Designing a minibinder against a DUF2531 family protein

The target is a DUF2531 family protein from Stenotrophomonas koreensis.

Target sequence: MGMIGSWLLLAAVAAADTQWQPPPAELRGVWFQQDPEQLQCQRLLQARDPWEHEGSVLIGALWIDDRVLHNWADYGEGDIHQVVRSVQVSPTQWQLEVSVGIDTLPDLEQDSSFPLWLSLADGVLVWHEQTGQRYTRAWQRCSDLPPRPDGN

Starting binder sequence: SDNVAAFRALVDRFFAAVKGSTDKDEILRELRILFRELKRAAKDPDFWRNKLDPARRDLAYRVEDASPGDLEELLRDFRAEMERILEEHQ

Predicted structure:
């Protein structure tokens, strides 16, 4: 039972993993919403260890890495997006379809997916959704991704 | 099938928690809590995907954009929307 079931589960997991695409490499980094004083970004840049205090300097960030686009909340929670489909429509514009999980990675079978337009100009990333009400936010690049702490 | 009375109880608890609040961060945190609970309780994945989660994201956007003085009316409108969603699902 378990060994045979494990083989079938592994094959299903591998197939599901091939449906996720990495976010665009050009967009990877830590971003904050535009703010004339840039206080959130300054707190991150001045932190000796951004993971201290459970990553509190990352609260409010948009974290984009090779797996997720994460609207960072307390304790690394928040909306976590994974890319279902990605089309680069110009050197600075991408049309994505993303699925979103609340405080966890999304599940393709259960979680919503929706179109997401991203554009990048002069260090400003525009995040545009057209699900229901139109939603647009401007994000300014703060830094590269800080190294994760030793997972040991 | 889904237990709409349980959903209504969760929604009522949210509105009690945010009553009178002008703190957007508190409202957004409570909204995530509510919808994590609704997602866990929802047995119909189409109800979650097509009705509940879009309503969550729509309110979150409106809260982010609202002035603090508009939050009470916005939450009242959201409560009416949630009641309609739950009534249609019954």
């Amino acid at each position: 039972m378990g060994m045979i079931g494990s083989w079938l589960l592994l094959a299903a997991v591998a197939a599901a993993d091939t449906q996720w695409q990495p976010p665009p490499a050009e967009l990877r980094g830590v971003w904050f919403q535009q703010d004339p004083e840039q206080l959130q970004c300054q707190r991150l840049l001045q932190a000796r260890d951004p993971w201290e205090h459970e990553g509190s300097v990352l609260i409010g960030a948009l974290w984009i890495d090779d797996r997720v686009l994460h609207n960072w909340a307390d304790y690394g929670e928040g909306d976590i997006h994974q890319v279902v489909r990605s089309v680069q429509v110009s050197p600075t514009q991408w049309q994505l379809e993303v699925s979103v999980g609340i405080d966890t990675l999304p599940d393709l079978e259960q979680d919503s997916s929706f179109p997401l337009w991203l554009s990048l100009a002069d260090g400003v990333l525009v995040w545009h959704e057209q699900t229901g009400q139109r939603y647009t936010r401007a994000w300014q690049r703060c830094s590269d991704l800080p190294p994760r702490p030793d997972g040991n | 099938s889904d237990n709409v009375a349980a959903f209504r109880a969760l929604v009522d608890r949210f509105f009690a928690a945010v009553k009178g609040s002008t703190d957007k961060d508190e409202i957004l945190r409570e909204l995530r809590i509510l919808f994590r609970e609704l997602k866990r309780a929802a047995k119909d994945p189409d109800f979650w995907r097509n009705k509940l989660d879009p309503a969550r994201r729509d309110l979150a956007y409106r809260v982010e954009d609202a002035s603090p003085g508009d939050l009470e009316e916005l939450l009242r409108d959201f409560r009416a929307e949630m009641e309609r969603i739950l009534e249609e699902h019954q």

All structures and binding effects here are computed estimates that experiments would have to confirm.

The first variant changes Arg29→Lys in the binder's second helix. By the model's reckoning, it binds about as well as the starting design. Arg29 has no consistent partner on the target, and the lysine only grazes the target's Tyr75. Exchanging one positive side chain for another at the margin probably disturbs little. The starting design remains the reference, the best design so far.

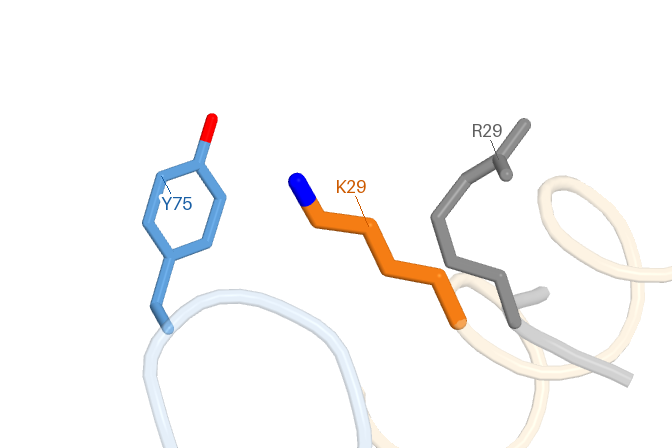
Arg29→Lys beside the target's Tyr75, with the old side chain gray, the new one orange and target residues blue. The close-ups each come from a single predicted structure, whose polar contacts are dashed; the text counts only contacts that most of the models share.

The next change is Arg56→Tyr, in the binder's third helix. For binding to the target, it is predicted to be harmful. Arg56 forms a salt bridge with the target's Asp79 and rests against Ile102. Tyrosine touches both and hydrogen bonds to Asp79, but it is uncharged, and a neutral hydrogen bond seems a poor substitute for the ion pair. The reference keeps Arg56.

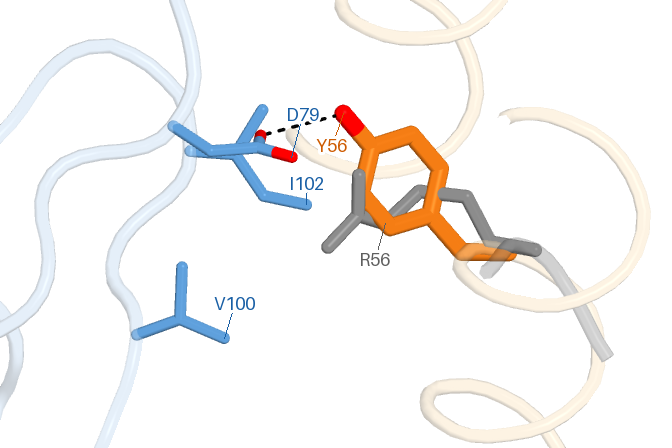
Arg56→Tyr with the target's Asp79, Val100 and Ile102.

Once Arg36→Val and Arg49→Phe are in the binder, affinity is expected to be much lower. In the second helix, Val36 still meets the target's Ile102 but gives up the salt bridge to Asp103. In the third, Phe49 lies against the target's Asp111 and Ser112 without arginine's hydrogen bond to the Glu109 backbone. Both changes offer hydrophobic groups to polar loops, and either could be responsible. Neither is kept.

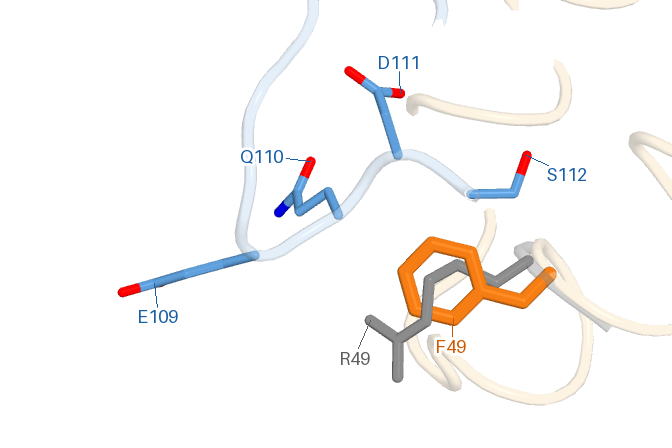
Arg49→Phe with the target's Glu109, Gln110, Asp111 and Ser112.

With Asp53→Glu and Asp65→Trp, both in the third helix, the modelled complex seems far more loosely bound. The longer Glu53 still hydrogen bonds to the target's Ser112 and reaches its backbone too, but brings negative charge close to Asp111. Trp65 loses the salt bridge to the target's Arg137 and merely brushes Arg134. Repulsion and lost attraction may both contribute, and the reference stands.

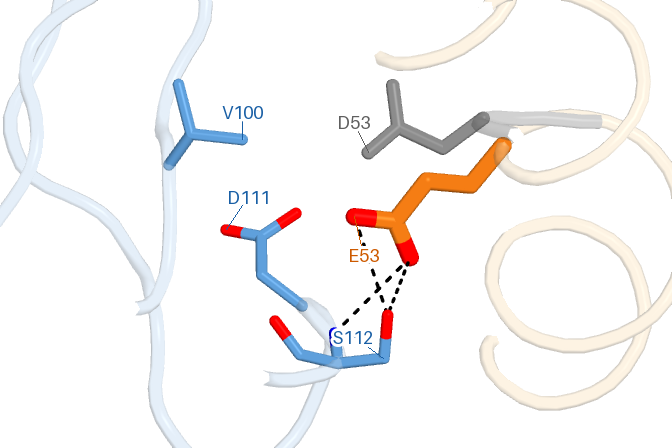
Asp53→Glu with the target's Val100, Asp111 and Ser112.

The following variant combines Asp58→Glu and Tyr61→Glu. By the model's reckoning, it is a much weaker binder, and it cannot be placed reliably on the target. In the reference, Asp58 hardly reaches the target's Gln133, while Tyr61 lies against Glu129 and Tyr135 and hydrogen bonds to Glu129. Replacing that ring with an acid next to another acid is a plausible cause, though there are no dependable new contacts to check. Both changes are dropped.

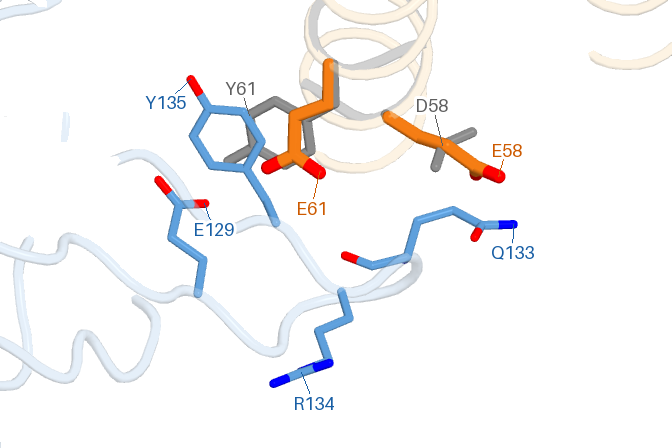
Tyr61→Glu and Asp58→Glu, laid onto the earlier design's pose, with the target's Glu129, Gln133, Arg134 and Tyr135.

For binding to the target, the single change Arg49→Asn is predicted to be beneficial. Arginine stretches along the target loop from Glu109 to Ser112. Asparagine instead hydrogen bonds to the backbone of Gln110 and Ser112 and to the serine side chain. A short amide can both donate and accept hydrogen bonds, and has less flexibility to lose on binding. That may outweigh the loss of the binder's Lys39 contact with the target's Gln110. This variant becomes the reference.

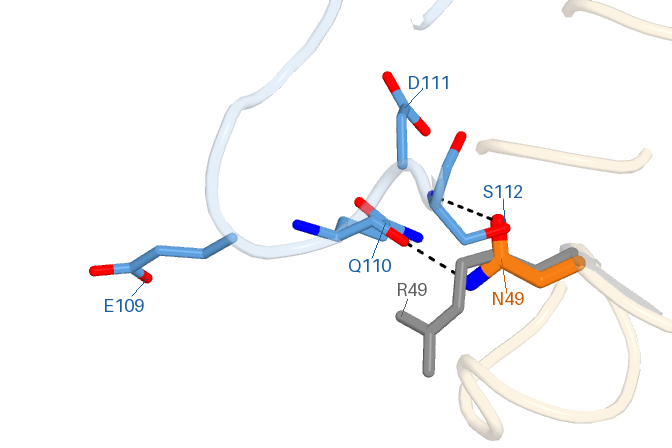
Arg49→Asn with the target's Glu109, Gln110, Asp111 and Ser112.

Once Asn49→Leu and Asp65→Arg are in the sequence, predicted affinity is much lower. Leucine is close to asparagine in size and still touches the target's Ser112, but its side chain cannot hydrogen bond. Arg65 finds no stable partner, presumably because it now shares the charge of the target's Arg137. The binder also shifts, and its Tyr61 leaves the target's Glu129. These effects cannot be separated, and the reference keeps Asn49 and Asp65.

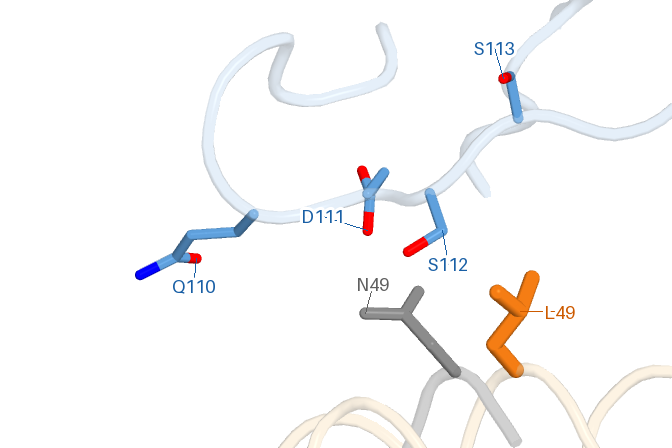
Asn49→Leu with the target's Gln110, Asp111, Ser112 and Ser113.

With Arg36→Trp and Asp65→Glu, the predicted complex seems much more loosely bound. Like valine earlier, Trp36 retains contact with the target's Ile102 but cannot form a salt bridge with Asp103. Glu65 preserves the negative charge, yet here does not hold on to the target's Arg137. Ion pairs are thus lost from both helices, a likely reason for the decline. Neither change is carried forward.

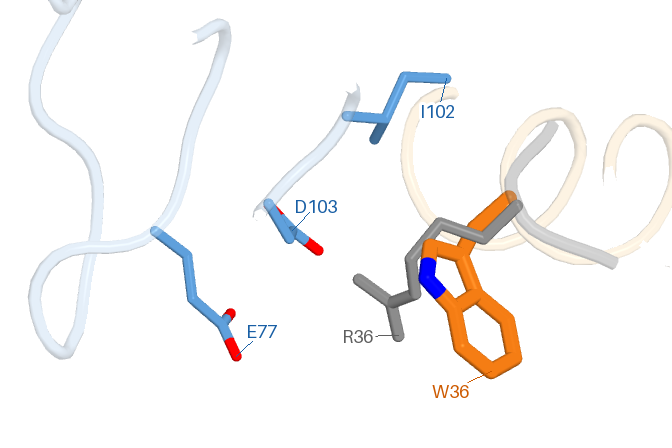
Arg36→Trp with the target's Glu77, Ile102 and Asp103.

Next comes Asp65→Glu alone. By the model's reckoning, this variant is a weaker binder than the reference. This time the salt bridge to the target's Arg137 survives, but the binder's Tyr61 loses its hold on Glu129 and touches Thr136. The extra methylene may make neighboring residues adjust, so length appears to matter as well as charge. The drop is smaller than in the previous variant, suggesting that Trp36 carries its own cost. Asp65 stays.

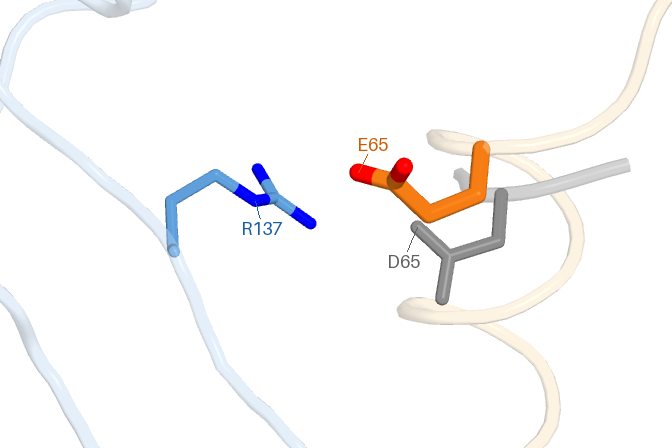
Asp65→Glu with the target's Arg137.

For binding to the target, Tyr61→Ser together with Glu64→Trp is predicted to be very harmful. Ser61 still touches the target's Tyr135 and gains a hydrogen bond to Arg137, but no longer reaches Glu129. Trp64 leans on Arg137 where glutamate forms a salt bridge. The new contacts apparently do not repay the combined loss of a ring and a charge, and the reference is unchanged.

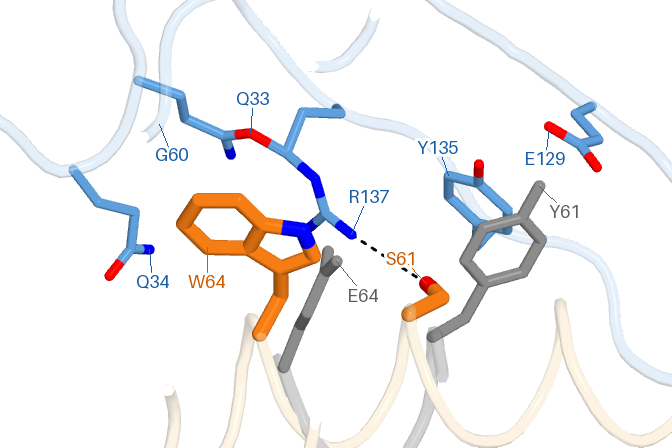
Tyr61→Ser and Glu64→Trp with nearby target residues including Glu129, Tyr135 and Arg137.

Once Arg36→Trp and Glu64→Gly are in the sequence, affinity is expected to be far lower. Trp36 again forfeits the salt bridge to the target's Asp103, and the binder's Arg32 comes away from Ile102. Gly64 has no side chain to pair with the target's Arg137, and glycine also tends to destabilize helices. Any of these could contribute, and both changes are discarded.

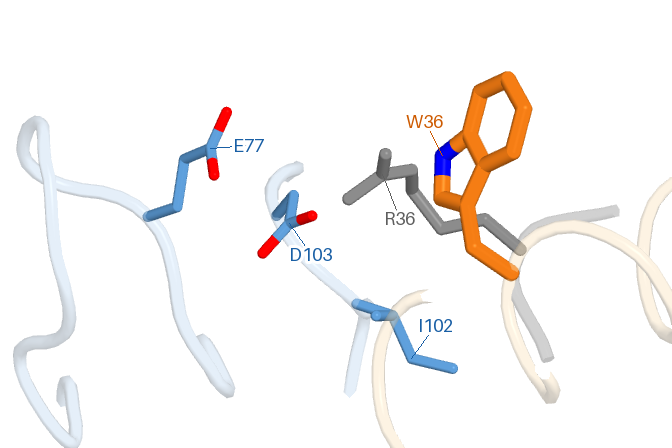
Arg36→Trp with the target's Glu77, Ile102 and Asp103.

With Phe35→Tyr in the second helix, the modelled complex seems more loosely bound. Either ring makes only a glancing contact with the target's Ile102, so the contacts do not explain the result. The reference keeps phenylalanine.

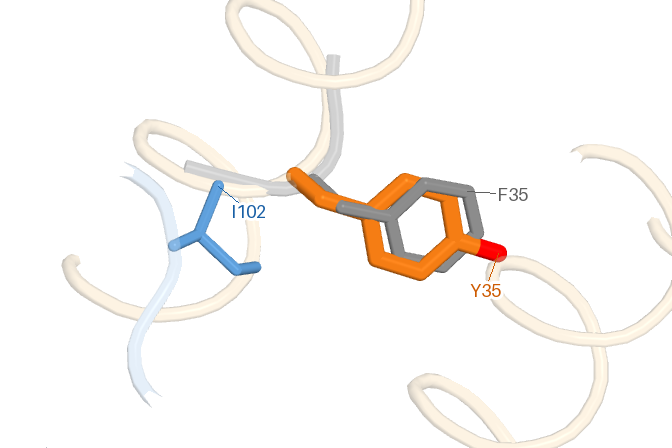
Phe35→Tyr with the target's Ile102.

Another variant pairs Arg32→Asn with Arg56→Trp. By the model's reckoning, it is a much weaker binder, with no trustworthy binding position. In the reference, both arginines lie against the target's Ile102, with Arg32 forming a salt bridge to Asp103 and Arg56 to Asp79. Arginine suits such a site because its hydrocarbon stem can cover a hydrophobic residue while its tip reaches an acid. Removing both charges plausibly undermines the patch, and both arginines stay.

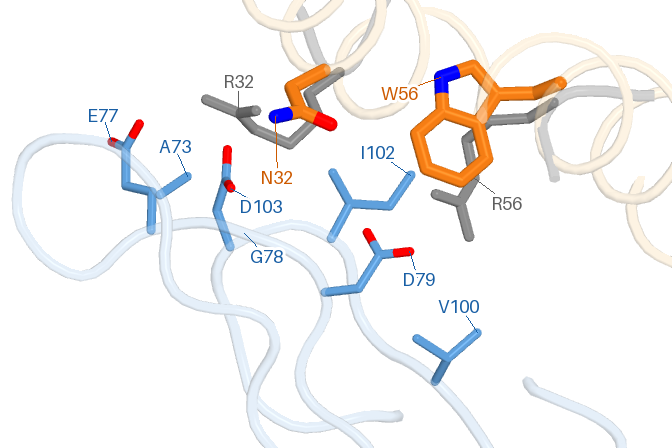
Arg32→Asn and Arg56→Trp, laid onto the earlier design's pose, with target residues including Asp79, Ile102 and Asp103.

For binding to the target, Pro45→Lys together with Tyr61→His is predicted to be beneficial. Lys45, like proline, only skims the target's Gln110. His61 keeps a ring against the target's Glu129 and Tyr135, although tyrosine's hydrogen bond to Glu129 is gone, so that bond appears dispensable. The smaller ring may fit better, or lysine may complement the acidic surface, but the contacts show no clear gain and neither change is tested alone. Both enter the new reference.

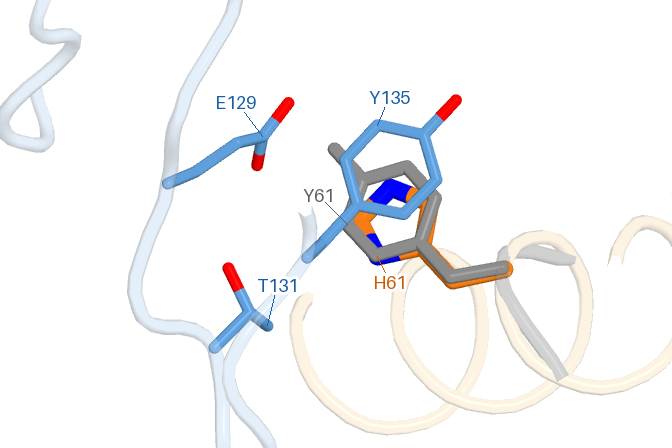
Tyr61→His with the target's Glu129, Thr131 and Tyr135.

Once Arg29→Lys and Arg56→Tyr are added to this reference, predicted affinity is much lower. Arg29 lightly touches the target's Asp74, Tyr75 and Glu77, and lysine reaches only Tyr75. Tyr56 again trades the salt bridge to the target's Asp79 for a hydrogen bond. The binder's Arg57 also loses its salt bridge to the target's Glu129 and hydrogen bond to Thr131. The earlier single changes point to Tyr56 as the likelier cause, though they come from a different background. Neither change is kept.

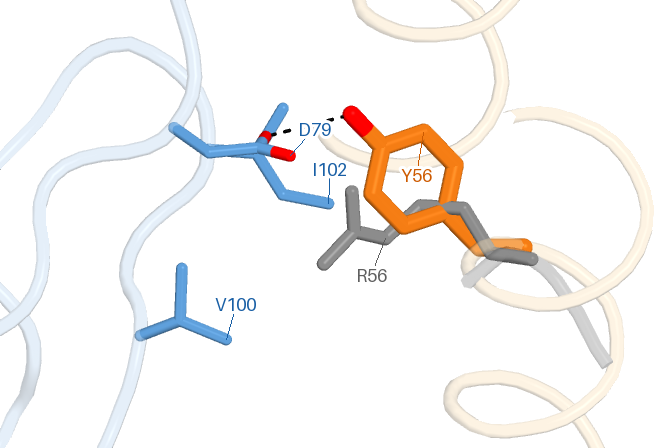
Arg56→Tyr with the target's Asp79, Val100 and Ile102.

With Asp58→Leu and His61→Leu, the predicted complex seems far more loosely bound. Position 58 stays at the fringe of the target's Thr131 and Gln133. Leu61 touches the target's Tyr135 but not Glu129, and the binder's Glu64 loses its hydrogen bond to Tyr135. A branched hydrocarbon may be a poor replacement for a polar ring here, although Leu58 could share the blame. The reference stands.

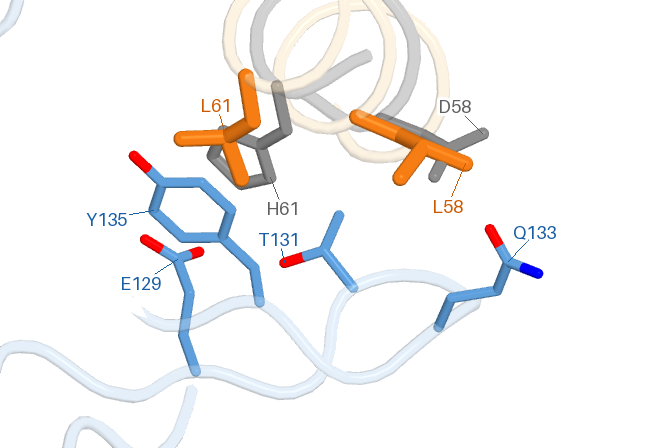
His61→Leu and Asp58→Leu with the target's Glu129, Thr131, Gln133 and Tyr135.

The best design overall carries Pro45→Lys, Arg49→Asn and Tyr61→His. It is predicted to bind better than the starting design, and its interface is modelled with confidence.

Final binder sequence: SDNVAAFRALVDRFFAAVKGSTDKDEILRELRILFRELKRAAKDKDFWNNKLDPARRDLAHRVEDASPGDLEELLRDFRAEMERILEEHQ

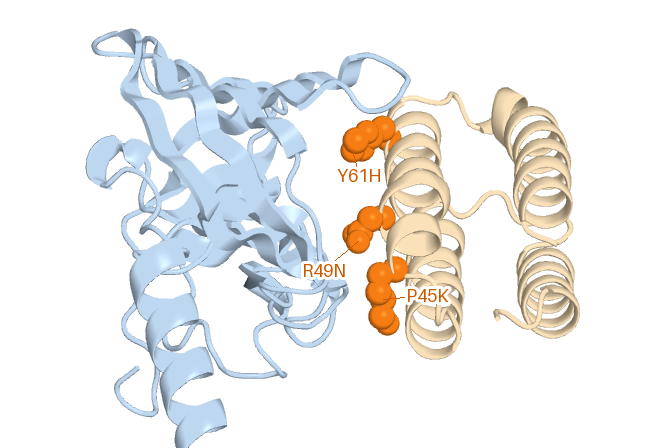
The whole final complex, with the target pale blue, the binder pale orange and the side chains that differ from the start as orange spheres.

The predictions favor a binder that matches this target's charges. Arginines at binder positions 32, 36 and 56 surround the target's Ile102 and pair with Glu77, Asp103 and Asp79. The binder's Trp48 also covers Ile102, while its Lys39 and Arg57 pair with the target's Asp111 and Glu129, though these three are never varied. Against the target loop from Gln110 to Ser112, a short amide is favored at position 49. Position 61 appears to need a polar ring against the target's Glu129 and Tyr135, with histidine, accompanied by Lys45, faring best. The target's Arg137 calls for acids at binder positions 64 and 65, with aspartate preferred at 65.

The predictions argue against trading these ion pairs and hydrogen bonds for hydrophobic bulk, or bringing acids close to the target's Asp111 and Glu129, though much of that evidence comes from paired changes. Even conservative changes such as Asp65→Glu and Phe35→Tyr are expected to weaken binding.